Student: The target is a PAS domain-containing protein from Alphaproteobacteria: MNGSGETNGVEILSRYIDPEKTPIDYQVEILRYWNEKRGERFAPRWDEFSLYELPPRAIPLINVTDIVPKPLKSTYRFWGSGLTEVFGGDYTGKGPQDVPPKTRGINMKGGCARLVRDRVPNFEIKDFETEKGLFGRALILRVIFSDDGETVNKGLNSYFFESLTGRSKLTDFYETVFSKVG

The starting design is a 63-residue minibinder: QDYPISEGMTEAEAEALVEAAERGEMTDEQVYELIKTLFKMAKKNPKFQDLYFRIAEVAKARR

Modelled complex:
């Protein structure tokens, strides 16, 4: 999957950038912690990584996926409360295909496929147009886990949201990007 | 100030508009119109992607 947003009538433009270049302070900390836990391995085990060691401000905007790579299937094990506000629902126990397109153009499917294919973290900047014609941005750091040292079997997705056309300069949550223009 | 914005503009025309926006010569409404237009153009043709991202930064700075 190439991370393209061409499907489902939702307009998305994205690019992938070196994860080390994320400008978001808690994403820098997540990547540092992830690298510390994996050492020289391509990924840490899930039991070596604790959400509670992450900055508290990051946790509402995280989800964690259980991943079966062949055939690719993923299920949300953890779904942060801030993501519930942004996507309009709590998708714990569900997968990316269950997250409706009406949650303003965020298409999560390609990012997971890319993690499994490449077996390294990624950092995606997605710009999207809302149903009200306003433009928002998601900065998404993704890191991986391998419990057997061979297959990618979990992912963590860290989000930061901002408005490109709203009035708020402080946009840690979807609500501030979309509710202030409405 | 008249800044004609259309999906038919060339890369050079689009760049001139983005540069005008970067110099602060456009209203918020003109910047948003340019964002919408360049977003659609960049979806169709990757050569416009960098111009789209430049205008998006202008809009972000004006928030």
């Amino acid at each position: 999957m190439n991370g393209s947003g061409e499907t489902n009538g939702v307009e998305i433009l994205s690019r992938y950038i070196d994860p080390e270049k994320t400008p978001i302070d808690y994403q820098v900390e997540i990547l540092r912690y992830w690298n510390e836990k994996r050492g020289e391995r391509f990924a840490p085990r899930w039991d070596e990584f604790s959400l509670y060691e992450l900055p508290p401000r990051a946790i509402p905007l995280i989800n964690v996926t259980d991943i079966v790579p062949k055939p690719l299937k993923s299920t949300y094990r953890f779904w942060g409360s801030g993501l519930t506000e942004v996507f309009g629902g709590d998708y714990t126990g569900k997968g990316p295909q269950d997250v409706p397109p009406k949650t303003r153009g965020i298409n999560m499917k390609g990012g997971c496929a890319r993690l499994v294919r490449d077996r390294v973290p990624n950092f995606e900047i997605k710009d999207f147009e809302t149903e009200k014609g306003l433009f928002g941005r998601a900065l998404i750091l993704r890191v991986i886990f391998s419990d057997d040292g061979e297959t990618v079997n979990k992912g963590l997705n860290s989000y930061f949201f901002e408005s490109l056309t709203g009035r708020s300069k402080l946009t840690d949550f979807y609500e501030t990007v979309f509710s202030k223009v409405g | 100030q008249d800044y004609p914005i259309s999906e038919g503009m060339t890369e050079a025309e689009a760049e001139a508009l983005v540069e005008a926006a970067e110099r602060g010569e456009m209203t918020d409404e003109q910047v948003y119109e340019l964002i919408k237009t360049l977003f659609k153009m960049a979806k169709k043709n990757p050569k416009f992607q960098d111009l789209y991202f430049r205008i998006a930064e202008v809009a972000k700075a004006r928030r």

Where do they meet?

Tutor: The binder's helices 2 and 3 lie against target strands, where hydrophobic Ile12, Leu13 and Phe135 sit among charged Glu11, Arg15, Asp127, Arg137 and Glu162. The binder also reaches a target loop at Leu164 and Thr165. All structures and binding outcomes here come from computation rather than experiment.

Student: Is the binder mutation F39H expected to keep, gain or lose binding?

Tutor: It is predicted to lose a great deal. Phe39, on helix 2, rests against the target's Glu11, Ile12, Leu13, Asp127 and Phe135. With histidine, no reliable bound arrangement emerges. A smaller, more polar ring probably suits this partly hydrophobic patch poorly.

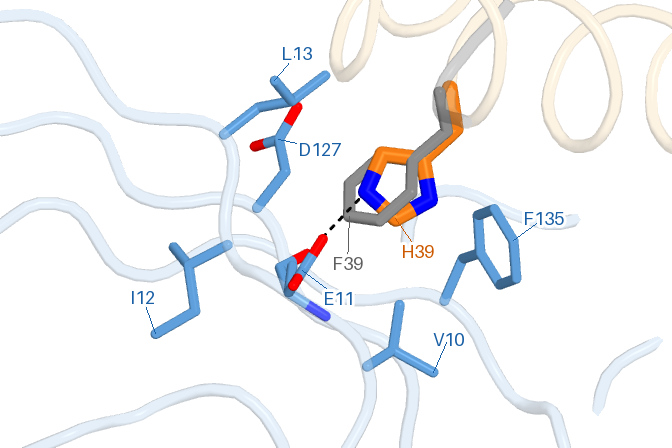
F39H is shown with the old side chain gray, the new one orange and target residues blue, including Ile12, Leu13 and Phe135. Each close-up shows one of several predicted models, with close polar atoms joined by dashes; only those that persist from model to model count as bonds in the text.

Student: Would I35Y give me a better binder than I have now?

Tutor: No, a worse one is predicted. Ile35, on helix 2, touches the target's Phe135, and the tyrosine variant cannot be placed with confidence. Its hydroxyl may be unwelcome in these nonpolar surroundings.

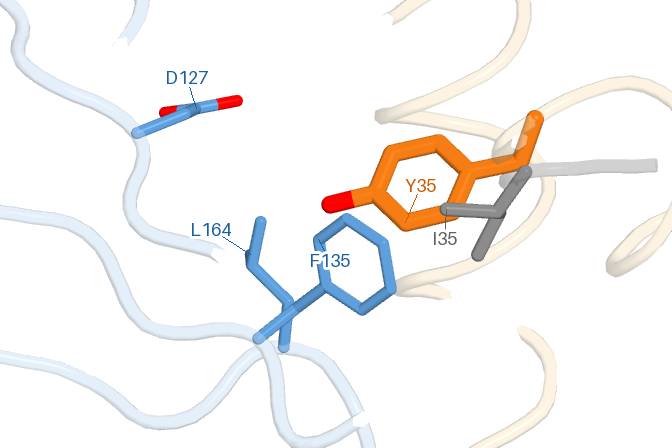
I35Y is shown with target Asp127, Phe135 and Leu164.

Student: In what direction, if any, would K43R move binding?

Tutor: Predicted binding stays about level. Lys43, on helix 2, touches the target's Leu13 and hydrogen-bonds to its Ile12 backbone. Arginine instead forms salt bridges with target Glu6 and Glu11, apparently an even trade. The starting sequence remains the working design.

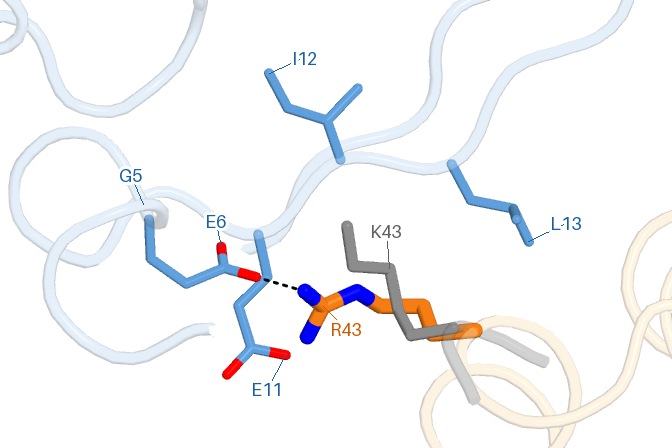
K43R is shown with target Glu6, Glu11, Ile12 and Leu13.

Student: Does F53I disrupt association with the target?

Tutor: Yes, modelled association weakens. Phe53, on helix 3, lies against the target's Leu13 and Arg15, and isoleucine leaves the binder's placement uncertain. A short, branched side chain probably cannot cover that surface as a flat ring does.

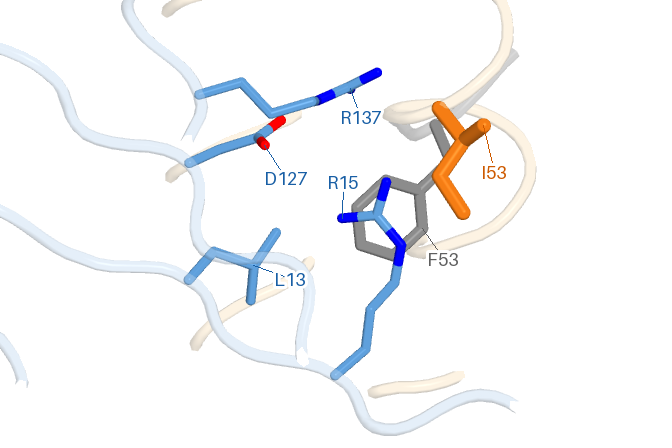
F53I is shown with target Leu13, Arg15, Asp127 and Arg137.

Student: Are Y52N and R63D together likely to be harmful?

Tutor: Yes, they are predicted to be very harmful. Tyr52, on helix 3, touches the target's Leu13 and hydrogen-bonds to its Asp127. Arg63, at the binder's tail, touches target Leu164 and hydrogen-bonds to the Ser163 backbone. The variant has no dependable pose, and this trial cannot divide the blame.

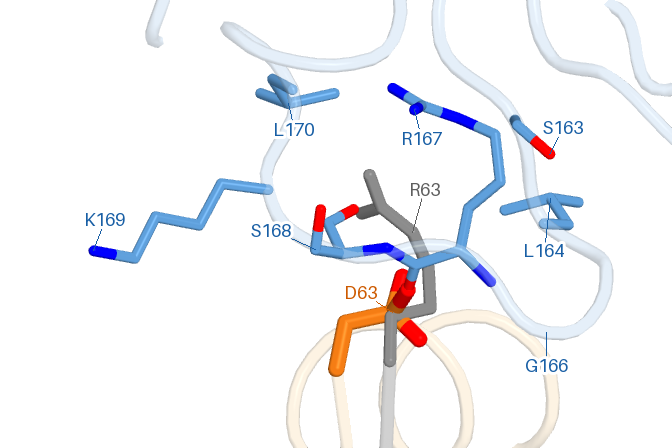
R63D is shown with target Ser163, Leu164 and Gly166.

Student: Should F53W be considered a gain-of-binding mutation?

Tutor: Yes, it gains predicted binding. Tryptophan keeps the contacts with target Leu13 and Arg15 and adds Ser14, Ile125 and Asp127. Its broader ring seems to cover the strands more fully, outweighing a lost contact between binder Arg63 and target Leu164. F53W enters the working design.

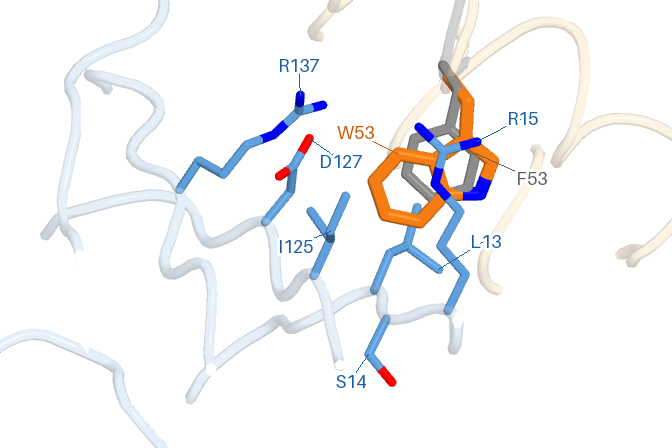
F53W is shown with target Leu13, Ser14, Arg15, Ile125 and Asp127.

Student: Is the pair I35F and K43R expected to keep, gain or lose binding?

Tutor: It is expected to gain. Phe35 keeps the contact with target Phe135 and also reaches Leu164. Arg43 retains the salt bridge to target Glu11 that lysine makes in the working design, but gives up Ile12 and Leu13. Elsewhere, binder Phe39 and Arg63 pick up target Glu129 and Leu164 respectively, while binder Tyr32 loses target Gly133 and Phe135.

The earlier neutral result for K43R points toward Phe35, a ring without tyrosine's hydroxyl, but I35F is not isolated here. Both mutations are carried forward.

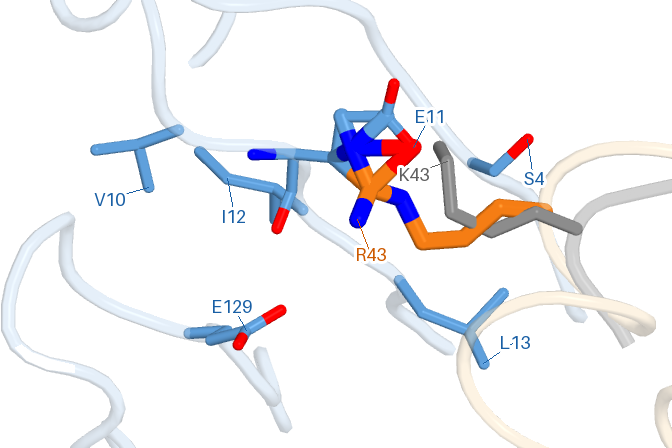
K43R is shown with target Glu11, Ile12, Leu13 and Glu129.

Student: Would Y52N alone give me a better binder?

Tutor: No, a far worse one is predicted. No convincing complex emerges, even with the binder's Arg63 intact. Asparagine can form hydrogen bonds, but probably cannot replace a ring lying across target Leu13 and Asp127.

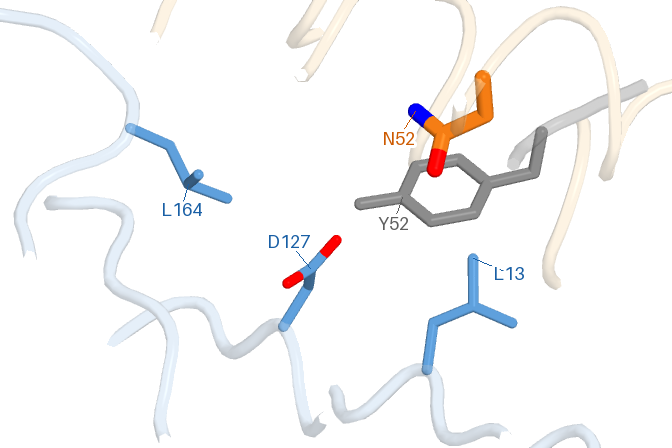
Y52N is shown with target Leu13, Asp127 and Leu164.

Student: Which way would Y52R with E57F move binding?

Tutor: Sharply downward, in the prediction. The pair removes both the Tyr52 ring and the salt bridge from Glu57, also on helix 3, to the target's Arg137. The new pose is too uncertain to interpret, and either loss could contribute.

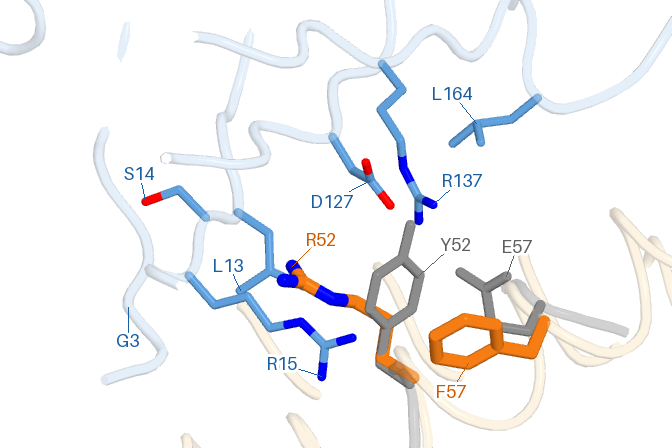
Y52R and E57F are laid onto the earlier design's pose, with target Leu13, Arg15, Asp127 and Arg137.

Student: Does Y52L disrupt association?

Tutor: Yes, computed association suffers severely. Leucine is hydrophobic, but has neither tyrosine's flat ring nor a hydroxyl for target Asp127, and the binder finds no trustworthy placement. Hydrophobicity alone appears insufficient here.

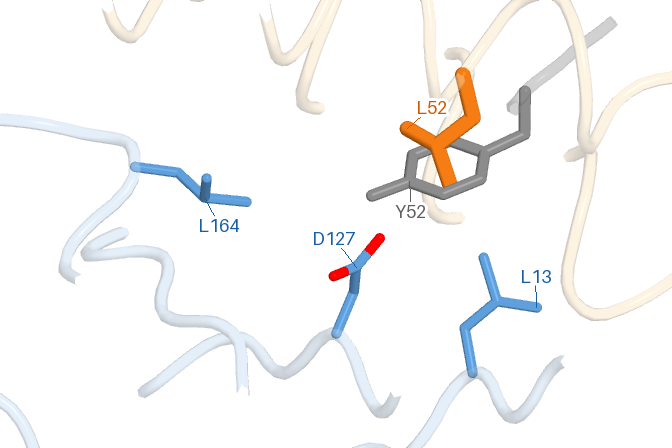
Y52L is shown with target Leu13, Asp127 and Leu164.

Student: Is Y32F likely to be harmful?

Tutor: No, it is predicted to be neutral. Tyr32, on helix 2, leans on the target's Thr165, whereas phenylalanine only grazes its Leu164. The hydroxyl seems to contribute little. The working design keeps tyrosine.

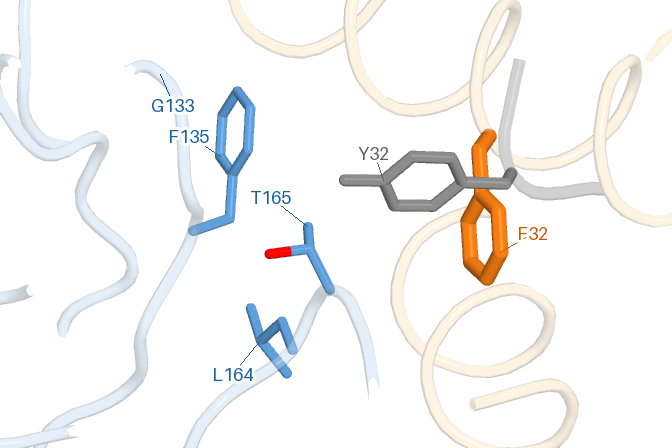
Y32F is shown with target Phe135, Leu164 and Thr165.

Student: Should D28R count as a gain-of-binding mutation?

Tutor: Yes, predicted binding improves. Neither aspartate nor arginine at this helix 2 position makes a lasting contact with the target, so the contacts do not explain the gain. D28R joins the working design.

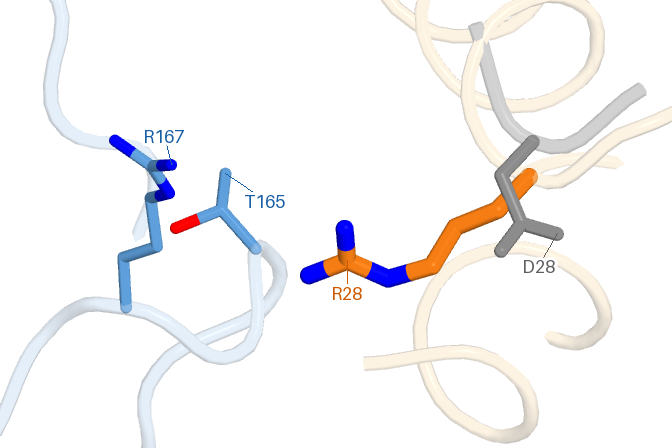
D28R is shown with target Thr165 and Arg167.

Student: Is the reversal W53F expected to keep, gain or lose binding?

Tutor: It is expected to lose binding. Phenylalanine still touches target Leu13, Ser14 and Arg15 but misses Ile125 and Asp127, and binder Arg63 loses target Thr165. This supports the idea that the larger ring's reach matters, and Trp53 stays.

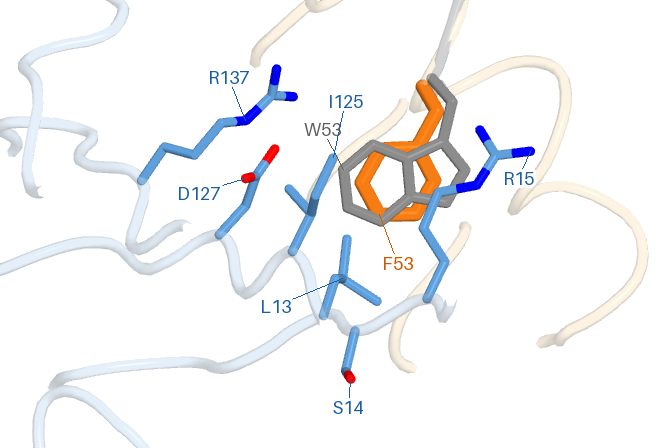
W53F is shown with target Leu13, Ser14, Arg15, Ile125 and Asp127.

Student: Would Y32L give me a better binder?

Tutor: No, an equivalent one is predicted. Leucine meets the target's Thr165 as tyrosine does, which suggests that this position needs no aromatic ring. The working design is unchanged.

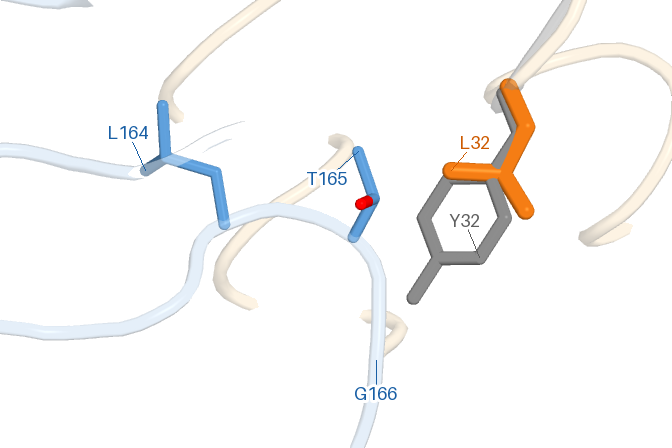
Y32L is shown with target Leu164, Thr165 and Gly166.

Student: In what direction, if any, would E57I move binding?

Tutor: Downward, as modelled. Isoleucine gives up the salt bridge to target Arg137 and finds no stable contact in return. Binder Ala42 and Arg63 also lose target Leu13 and Thr165 respectively. The charge pair appears useful, and Glu57 stays.

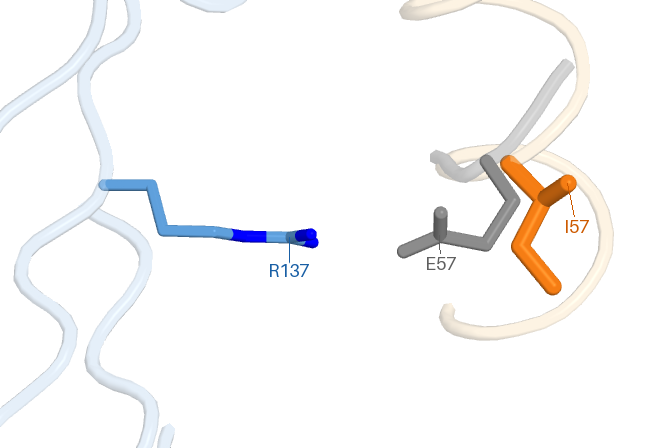
E57I is shown with target Arg137.

Student: Does Y52Q disrupt association?

Tutor: Yes, predicted association is much weaker. Glutamine still touches target Leu13 and hydrogen-bonds to Asp127, but neighboring contacts shift. Binder Trp53 leaves target Leu13, Ser14 and Asp127 for Ile17 and Arg137, and binder Asp50 gains a salt bridge to target Arg15. The hydrogen bond alone seems insufficient, and tyrosine's ring may help seat helix 3.

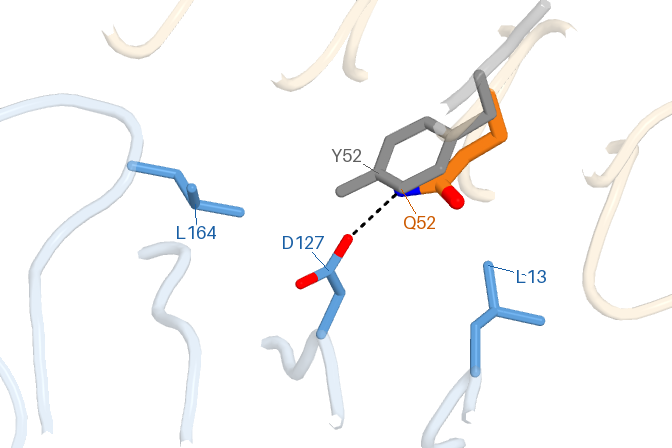
Y52Q is shown with target Leu13, Asp127 and Leu164.

Student: Which design comes out best overall?

Tutor: The one carrying D28R, I35F, K43R and F53W. It is predicted to bind far better than the start, with a confidently modelled interface.

Its sequence is: QDYPISEGMTEAEAEALVEAAERGEMTREQVYELFKTLFKMARKNPKFQDLYWRIAEVAKARR

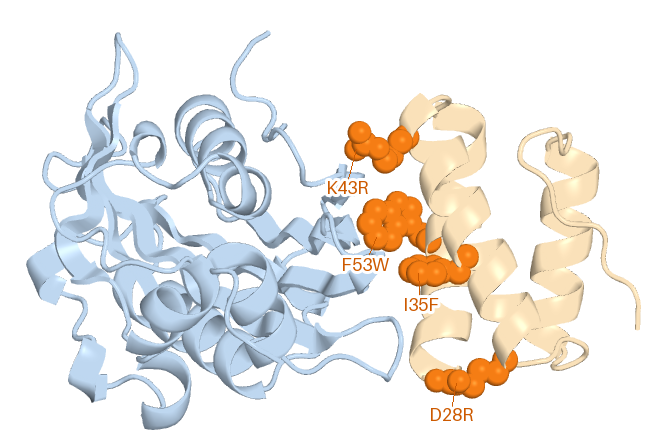
The final complex is shown with the target pale blue, the binder pale orange and side chains that differ from the start as orange spheres.

Student: What does this target want from a binder?

Tutor: The predictions favor aromatic side chains around the target's Leu13, Asp127 and Phe135. The binder's Phe39 and Tyr52 appear to carry the interface, since every replacement tried is very costly, and position 53 does best with tryptophan's broad ring. Phe35 and Arg43 are favored as a pair, facing target Phe135 and Glu11 respectively.

Around that core, they favor acidic Glu57 opposite the target's Arg137, and binder Arg28 for reasons the contacts leave open. Binder position 32 accepts tyrosine, phenylalanine or leucine. The substitutions to avoid are histidine at 39, tyrosine at 35, nonaromatic residues at 52, smaller side chains at 53 and a hydrophobic replacement for the charge at 57.